# A nanobody at the helical surface of FliT

The starting design was a 112-residue nanobody, modelled against helices and adjoining loops of the flagellar protein FliT from Psychrosphaera.

Target sequence: MITLDTLKQDFKSALESAEAERIQQVLESFDKTCRLLIEQEDDVNNKKIIIEACLQLQKNWELQIIQLKAKVKGELADIRNNGKKIKKYLTSY

Starting nanobody: EVQLVESGGGLVQAGGSLRLSCVASGIDISDVPMAWYRQPPGNERDWVATIFFERTNYADSVKGRFTVSRDNAKNTLYLQMNSLEPEDTATYYCWDFISAIWGQGTLVTVSS

Folding the sequences together gives this model.
Amino acid sequence: MITLDTLKQDFKSALESAEAERIQQVLESFDKTCRLLIEQEDDVNNKKIIIEACLQLQKNWELQIIQLKAKVKGELADIRNNGKKIKKYLTSY
Amino acid sequence: EVQLVESGGGLVQAGGSLRLSCVASGIDISDVPMAWYRQPPGNERDWVATIFFERTNYADSVKGRFTVSRDNAKNTLYLQMNSLEPEDTATYYCWDFISAIWGQGTLVTVSS
Repeated sequence: MITLDTLKQDFKSALESAEAERIQQVLESFDKTCRLLIEQEDDVNNKKIIIEACLQLQKNWELQIIQLKAKVKGELADIRNNGKKIKKYLTSY
Repeated sequence: EVQLVESGGGLVQAGGSLRLSCVASGIDISDVPMAWYRQPPGNERDWVATIFFERTNYADSVKGRFTVSRDNAKNTLYLQMNSLEPEDTATYYCWDFISAIWGQGTLVTVSS
């Protein structure tokens, strides 16, 4: 069963692998899961709460992706032949 | 492993008060939506209250009588129930939005 908790674990694993396609797949599953949770909620104020919680998680995950990109870029600073490696990684987003 | 353990239920006369507790482990409740639900005998679970940070929301049937709160240091969710009526008789469950896990429940019986 896919829950936000299982997606958090999948995101952690995908981020550790640094594979752009894997990260994108988790983000797509996250979006679909959030939409289902919002649509299943009947109460307007609970729906707003769920939306805010989903947005907060998304922002946290985007920050982690930004930190990953900065780490990869920083490691490139003194490595002349890693340009193709980094380009492949970055363009997979 | 996420676990939610409710307590504080019991028998109380109409007009009385009870405070329910839900102790969470395996998850930090400080930044996730948490809720109380109740299941009256022979009926489906009904939503009671939700809390997320400073935001609270209540079912119409309990507004003004019930208050949801939490103690983040103890990782514990509370439901203060005042002016209890026989219609409030139910098993009360806490619920965690992130893991979609229910607690075991705690029985509240309100006698007339």

All structures and binding changes here were computed, and none was checked by measurement. Numbering runs sequentially along each chain rather than following an antibody scheme.

The nanobody used all three of its binding loops, the CDRs. From CDR1, Pro33 rested against the target's Ile49 and Ala53. From CDR2, Thr50 and Phe52 also met Ile49, while Thr50 and Asn57 hydrogen-bonded to the target's Asn46, beside framework Trp47. CDR3 reached the target's N-terminal region, where the binder's Phe97, Ile98 and Ser99 lay along Leu4 and Asp5. Each trial was compared with the current lead, initially this design.

## CDR3 and the hydrophobic patch

The first trial changed the binder's phenylalanine 97 to valine, which was predicted to weaken binding greatly. The ring had touched the target's Leu4, Leu37 and Ile50, and with valine the complex could not be modelled reliably. Valine is also hydrophobic, but was probably too short to span this patch.

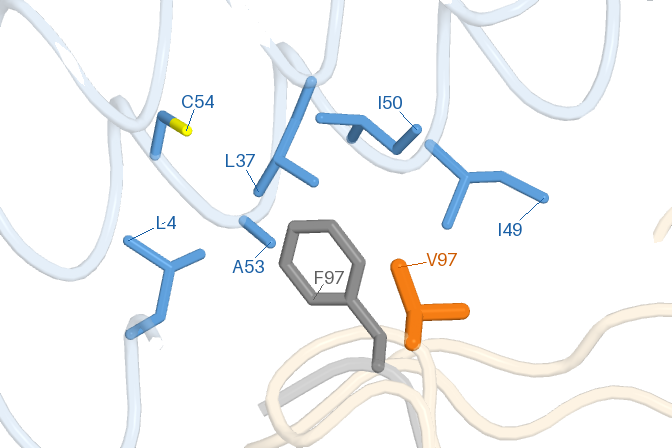
Phenylalanine 97 to valine near the target's Leu4, Leu37 and Ile50, with the old side chain gray, the new one orange and target residues blue. Dashes in these pictures mark polar contacts in a single prediction; the text counts only contacts that most of the models share.

A variant combining phenylalanine 53 to threonine, in CDR2, with phenylalanine 97 to serine was predicted to bind more weakly. No dependable pose emerged. Phe53 had only grazed the target's Gln56, so losing the ring at 97 seemed the likelier cause, although the replacements were not tested separately.

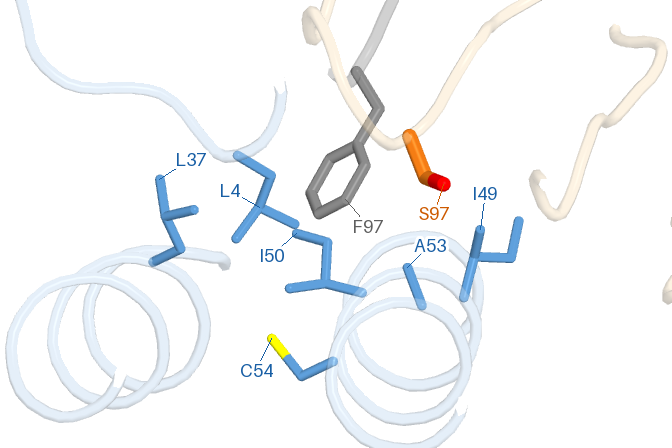
Phenylalanine 97 to serine, with the target's Leu4, Leu37 and Ile50.

## CDR1 and CDR2 along the helix

Changing phenylalanine 53 to tyrosine left predicted binding about the same. The added hydroxyl allowed a hydrogen bond to the target's Gln56, but at the rim of an interface such a bond may merely replace one to water. The current lead kept phenylalanine.

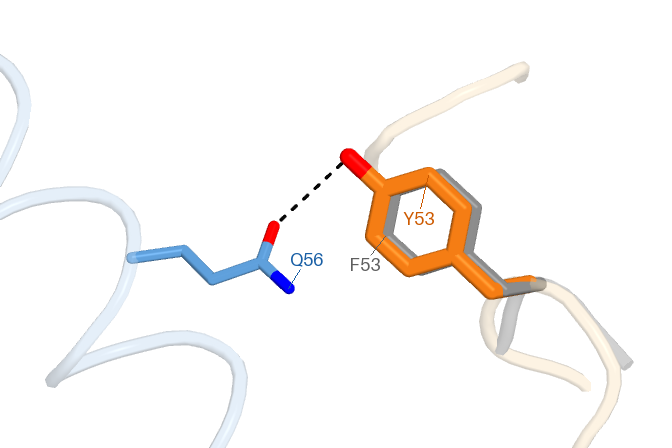
Phenylalanine 53 to tyrosine beside the target's Gln56.

Together, threonine 50 to asparagine and arginine 55 to isoleucine were predicted to weaken binding severely. Thr50 had hydrogen-bonded to the target's Asn46 while touching Ile49, and Arg55 had brushed Lys48, Ile49 and Glu52. The variant had no trustworthy placement. Asparagine may have fitted poorly, or isoleucine may have been ill suited to charged neighbors, but the trial could not distinguish these.

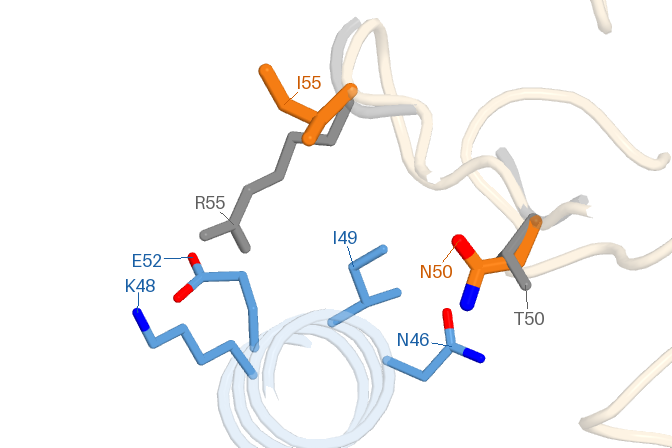
Threonine 50 to asparagine and arginine 55 to isoleucine, laid onto the earlier pose near the target's Asn46, Lys48, Ile49 and Glu52.

With proline 33 to leucine, predicted binding hardly moved. Leucine kept the contacts with the target's Ile49 and Ala53 and added Ile50. Elsewhere, the binder's Tyr37 gained hydrogen bonds to Glu41 and Asn46, and Trp47 gained one to Asn46, while Asn57 lost its bonds to Asp43 and Asn46. The gains and losses may have cancelled, and proline stayed.

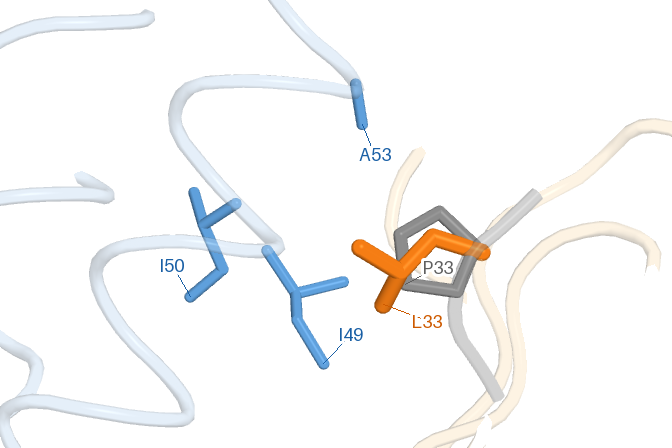
Proline 33 to leucine against the target's Ile49, Ile50 and Ala53.

## Around the target's Asp5, Glu52 and Ala53

Serine 99 to asparagine, in CDR3, was predicted to weaken binding. Serine had sat against the target's Asp5, and the variant's position was uncertain. A larger side chain may have disturbed the loop's close approach.

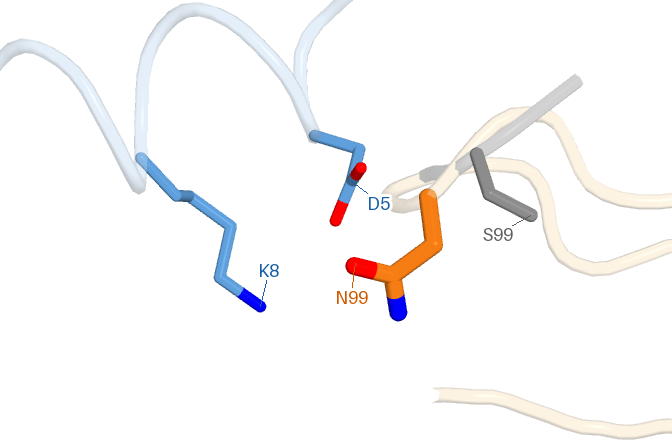
Serine 99 to asparagine near the target's Asp5 and Lys8.

Arginine 55 to lysine made no appreciable difference to predicted binding. Where arginine had made only glancing contacts, lysine formed a salt bridge with the target's Glu52. Both are positively charged, and an exposed ion pair often adds little, so the current lead retained arginine.

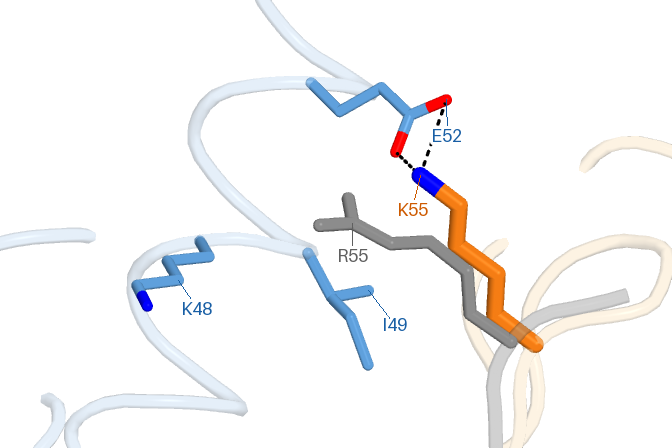
Arginine 55 to lysine near the target's Lys48, Ile49 and Glu52.

The variant with proline 33 to tryptophan was predicted to bind far more weakly. Proline's fit against the target's Ile49 and Ala53 gave way to an unresolved pose. Since leucine had been tolerated, the likely problem was the bulk of tryptophan's double ring.

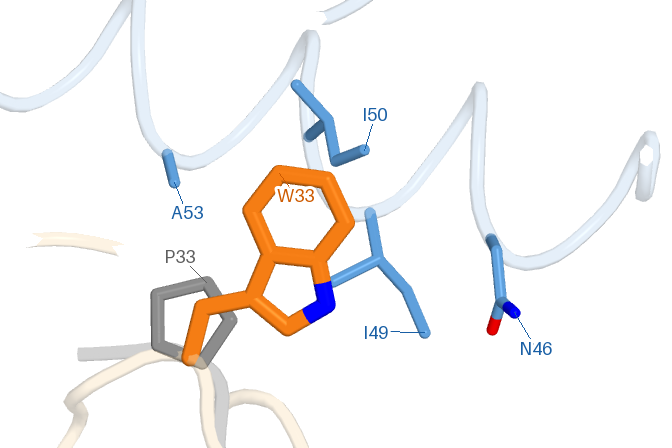
Proline 33 to tryptophan, laid onto the earlier pose by the target's Asn46, Ile49, Ile50 and Ala53.

## Position 52 and the CDR3 loop

Phenylalanine 52 to tyrosine and alanine 100 to glutamine, made together, were predicted to strengthen binding. Tyrosine covered the same target residues as phenylalanine: Ile49, Glu52 and Ala53. Alanine had scarcely reached the target's Thr3, whereas the longer glutamine lay against both Thr3 and Leu37. That extra contact may have helped, but neither replacement was isolated. Both entered the current lead.

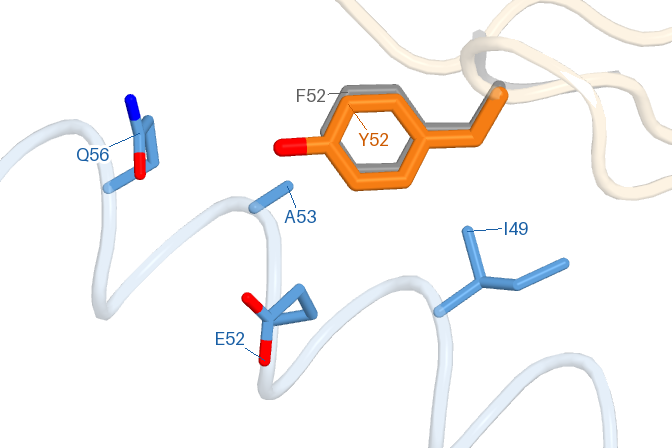
Phenylalanine 52 to tyrosine over the target's Ile49, Glu52, Ala53 and Gln56.

Next came tyrosine 52 to arginine, which was predicted to weaken binding sharply. No convincing complex was obtained. Although arginine might have paired with the target's Glu52, the ring had also covered Ile49 and Ala53, a nonpolar surface that a flexible, charged chain probably suited poorly.

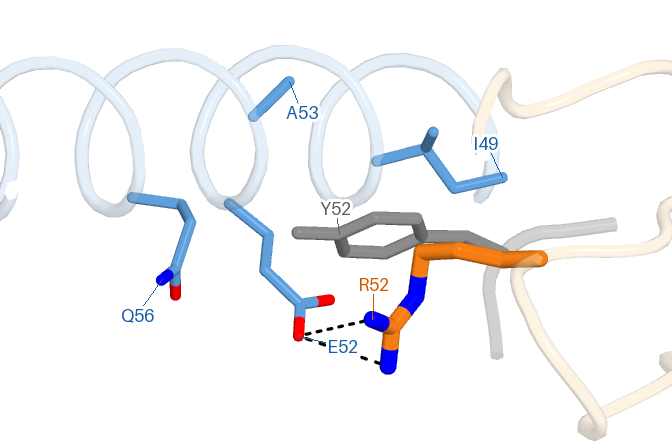
Tyrosine 52 to arginine, with the target's Ile49, Glu52 and Ala53.

Shortening isoleucine 98 to valine left predicted binding essentially unchanged. Both side chains touched the target's Leu4 and Asp5. Valine kept a backbone-to-backbone hydrogen bond with Asp5 and made one with Leu4, as the starting design had. Isoleucine's extra carbon apparently contributed little, and the replacement was not kept.

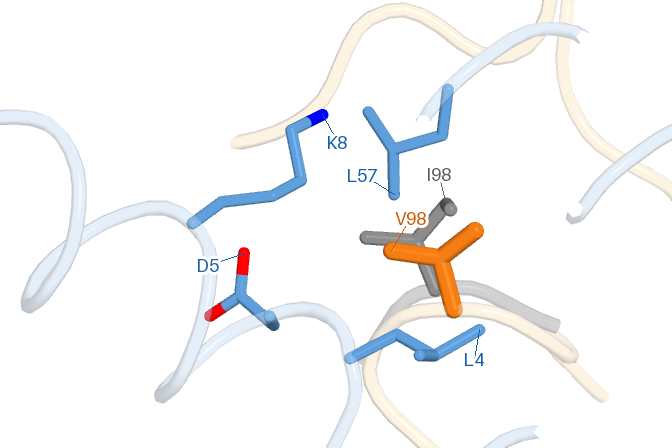
Isoleucine 98 to valine beside the target's Leu4 and Asp5.

With isoleucine 98 to phenylalanine, the nanobody was predicted to bind much more tightly. The ring retained contact with the target's Leu4 and extended to Lys8, Ala53 and Leu57. The backbone at 98 hydrogen-bonded to Thr3, Leu4 and Asp5, and the binder's Thr50 settled against Asn46. Phenylalanine seemed to fill a largely hydrophobic space between helices that neither shorter side chain could reach. This variant became the current lead.

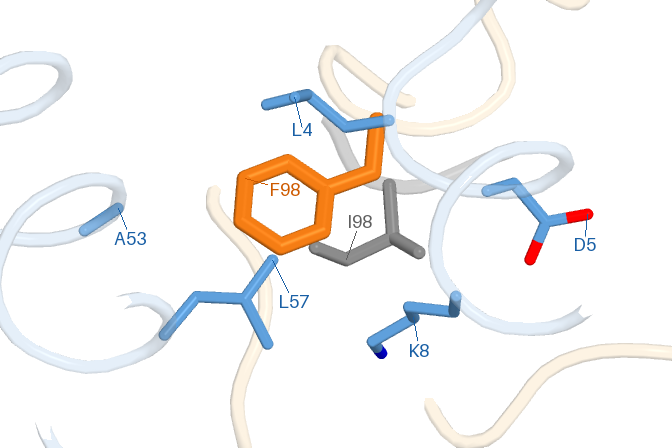
Isoleucine 98 to phenylalanine among the target's Leu4, Asp5, Lys8, Ala53 and Leu57.

One position along, serine 99 to phenylalanine was predicted to weaken binding. The ring touched only the target's Asp5, as serine had. The binder's Asn57 gained contact with Asn45, but Phe98 lost its backbone hydrogen bond to Thr3. As with asparagine, added bulk here may have displaced the loop.

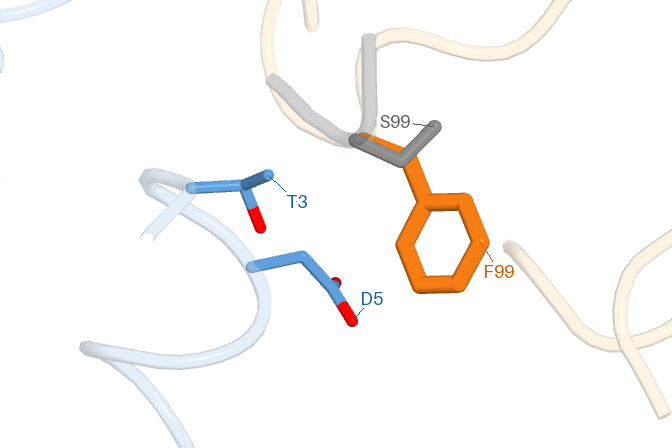
Serine 99 to phenylalanine near the target's Thr3 and Asp5.

The nanobody was predicted to bind more weakly after glutamine 100 to proline. In the current lead, glutamine touched the target's Met1 and Thr3, while proline reached only Thr3. The binder's Asp96 also came close to the target's Asp5. The lost contact and the repulsion between these negative charges could both have contributed.

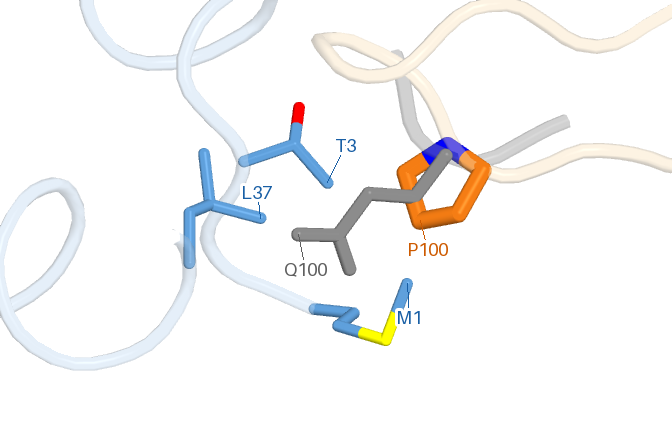
Glutamine 100 to proline, with the target's Met1, Thr3 and Leu37.

## The surface around the target's Asn46 and Ile49

Pairing proline 33 to aspartate with arginine 55 to serine was predicted to weaken binding greatly, and left the docking uncertain. Aspartate put a charge where proline had met the target's nonpolar Ile49 and Ala53. Serine removed an arginine that by then touched Ile49 and formed a salt bridge with Glu52. Either could have been costly.

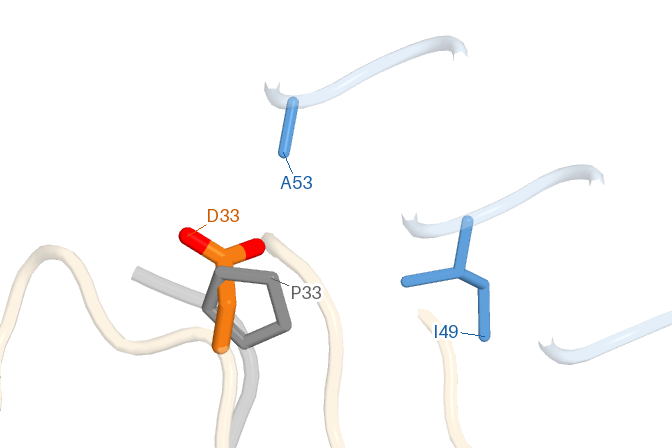
Proline 33 to aspartate, laid onto the earlier pose next to the target's Ile49 and Ala53.

Asparagine 57 to alanine was predicted to strengthen binding. It exchanged hydrogen bonds to the target's Asp43 and Asn46 for a simple contact with Asn45. The binder's Tyr37 gained a hydrogen bond to Glu41, while Pro33 lost touch with Ile49 and Thr50 sat less closely against Asn46. These contacts did not clearly explain the gain, though asparagine's bonds may not have repaid the cost of shedding water. Alanine joined the current lead.

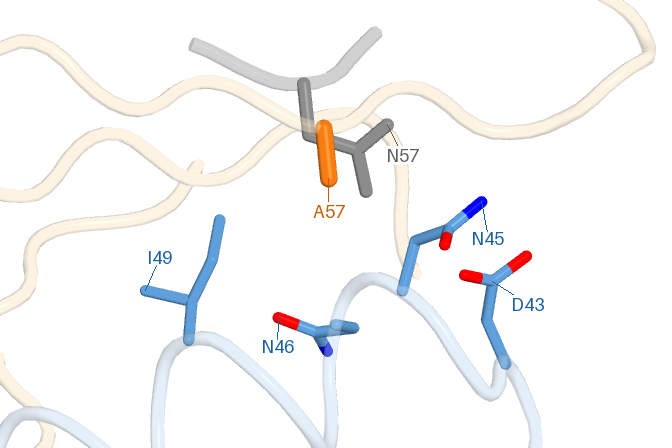
Asparagine 57 to alanine near the target's Asp43, Asn45 and Asn46.

For threonine 50 to leucine, the nanobody was predicted to bind far more weakly, with no credible pose. Threonine had offered a hydrogen bond to the target's Asn46 and a nonpolar contact with Ile49. Leucine lacks the hydroxyl and is larger. Together with the earlier paired trial containing asparagine, this suggested a site needing both small size and mixed polarity.

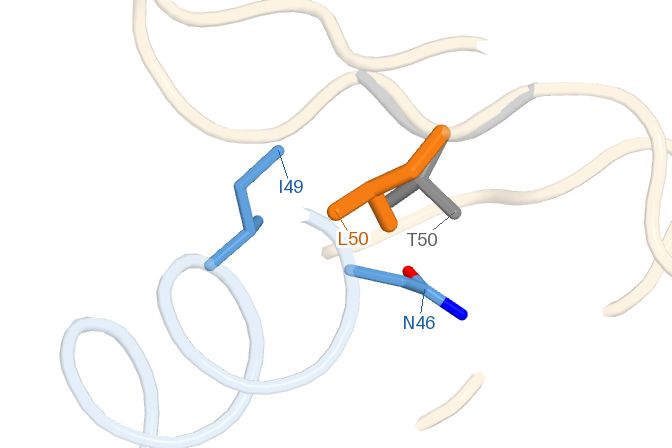
Threonine 50 to leucine, laid onto the earlier pose beside the target's Asn46 and Ile49.

## The whole interface

The best design carried phenylalanine 52 to tyrosine, asparagine 57 to alanine, isoleucine 98 to phenylalanine and alanine 100 to glutamine. It was predicted to bind far more tightly than the start, with a confidently modelled interface.

Final nanobody: EVQLVESGGGLVQAGGSLRLSCVASGIDISDVPMAWYRQPPGNERDWVATIYFERTAYADSVKGRFTVSRDNAKNTLYLQMNSLEPEDTATYYCWDFFSQIWGQGTLVTVSS

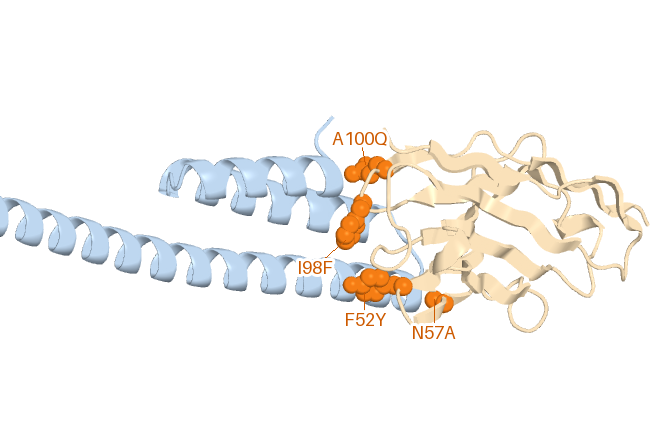
The whole final complex, with the target pale blue, the binder pale orange and side chains that differ from the start shown as orange spheres.

The predictions favored two aromatic anchors in the binder's CDR3: Phe97 against the target's Ile50, and Phe98 reaching Leu4, Lys8, Ala53 and Leu57 while its backbone bonded to Thr3, Leu4 and Asp5. Beside them, they favored a small serine at 99 and glutamine over proline at 100.

Along the target's Ile49 and Ala53, they favored a compact nonpolar residue at binder position 33, threonine at 50 to bond with Asn46, and an aromatic ring at 52. Either arginine or lysine suited position 55 near Glu52, and alanine was preferred to asparagine at 57.

The predictions argued against shrinking 97, enlarging 50 or 99, crowding 33 with tryptophan, and placing charge over the nonpolar part of the helix. An added hydrogen bond or salt bridge at the rim was not enough to strengthen predicted binding, and the largest gain came with a ring that extended hydrophobic contact.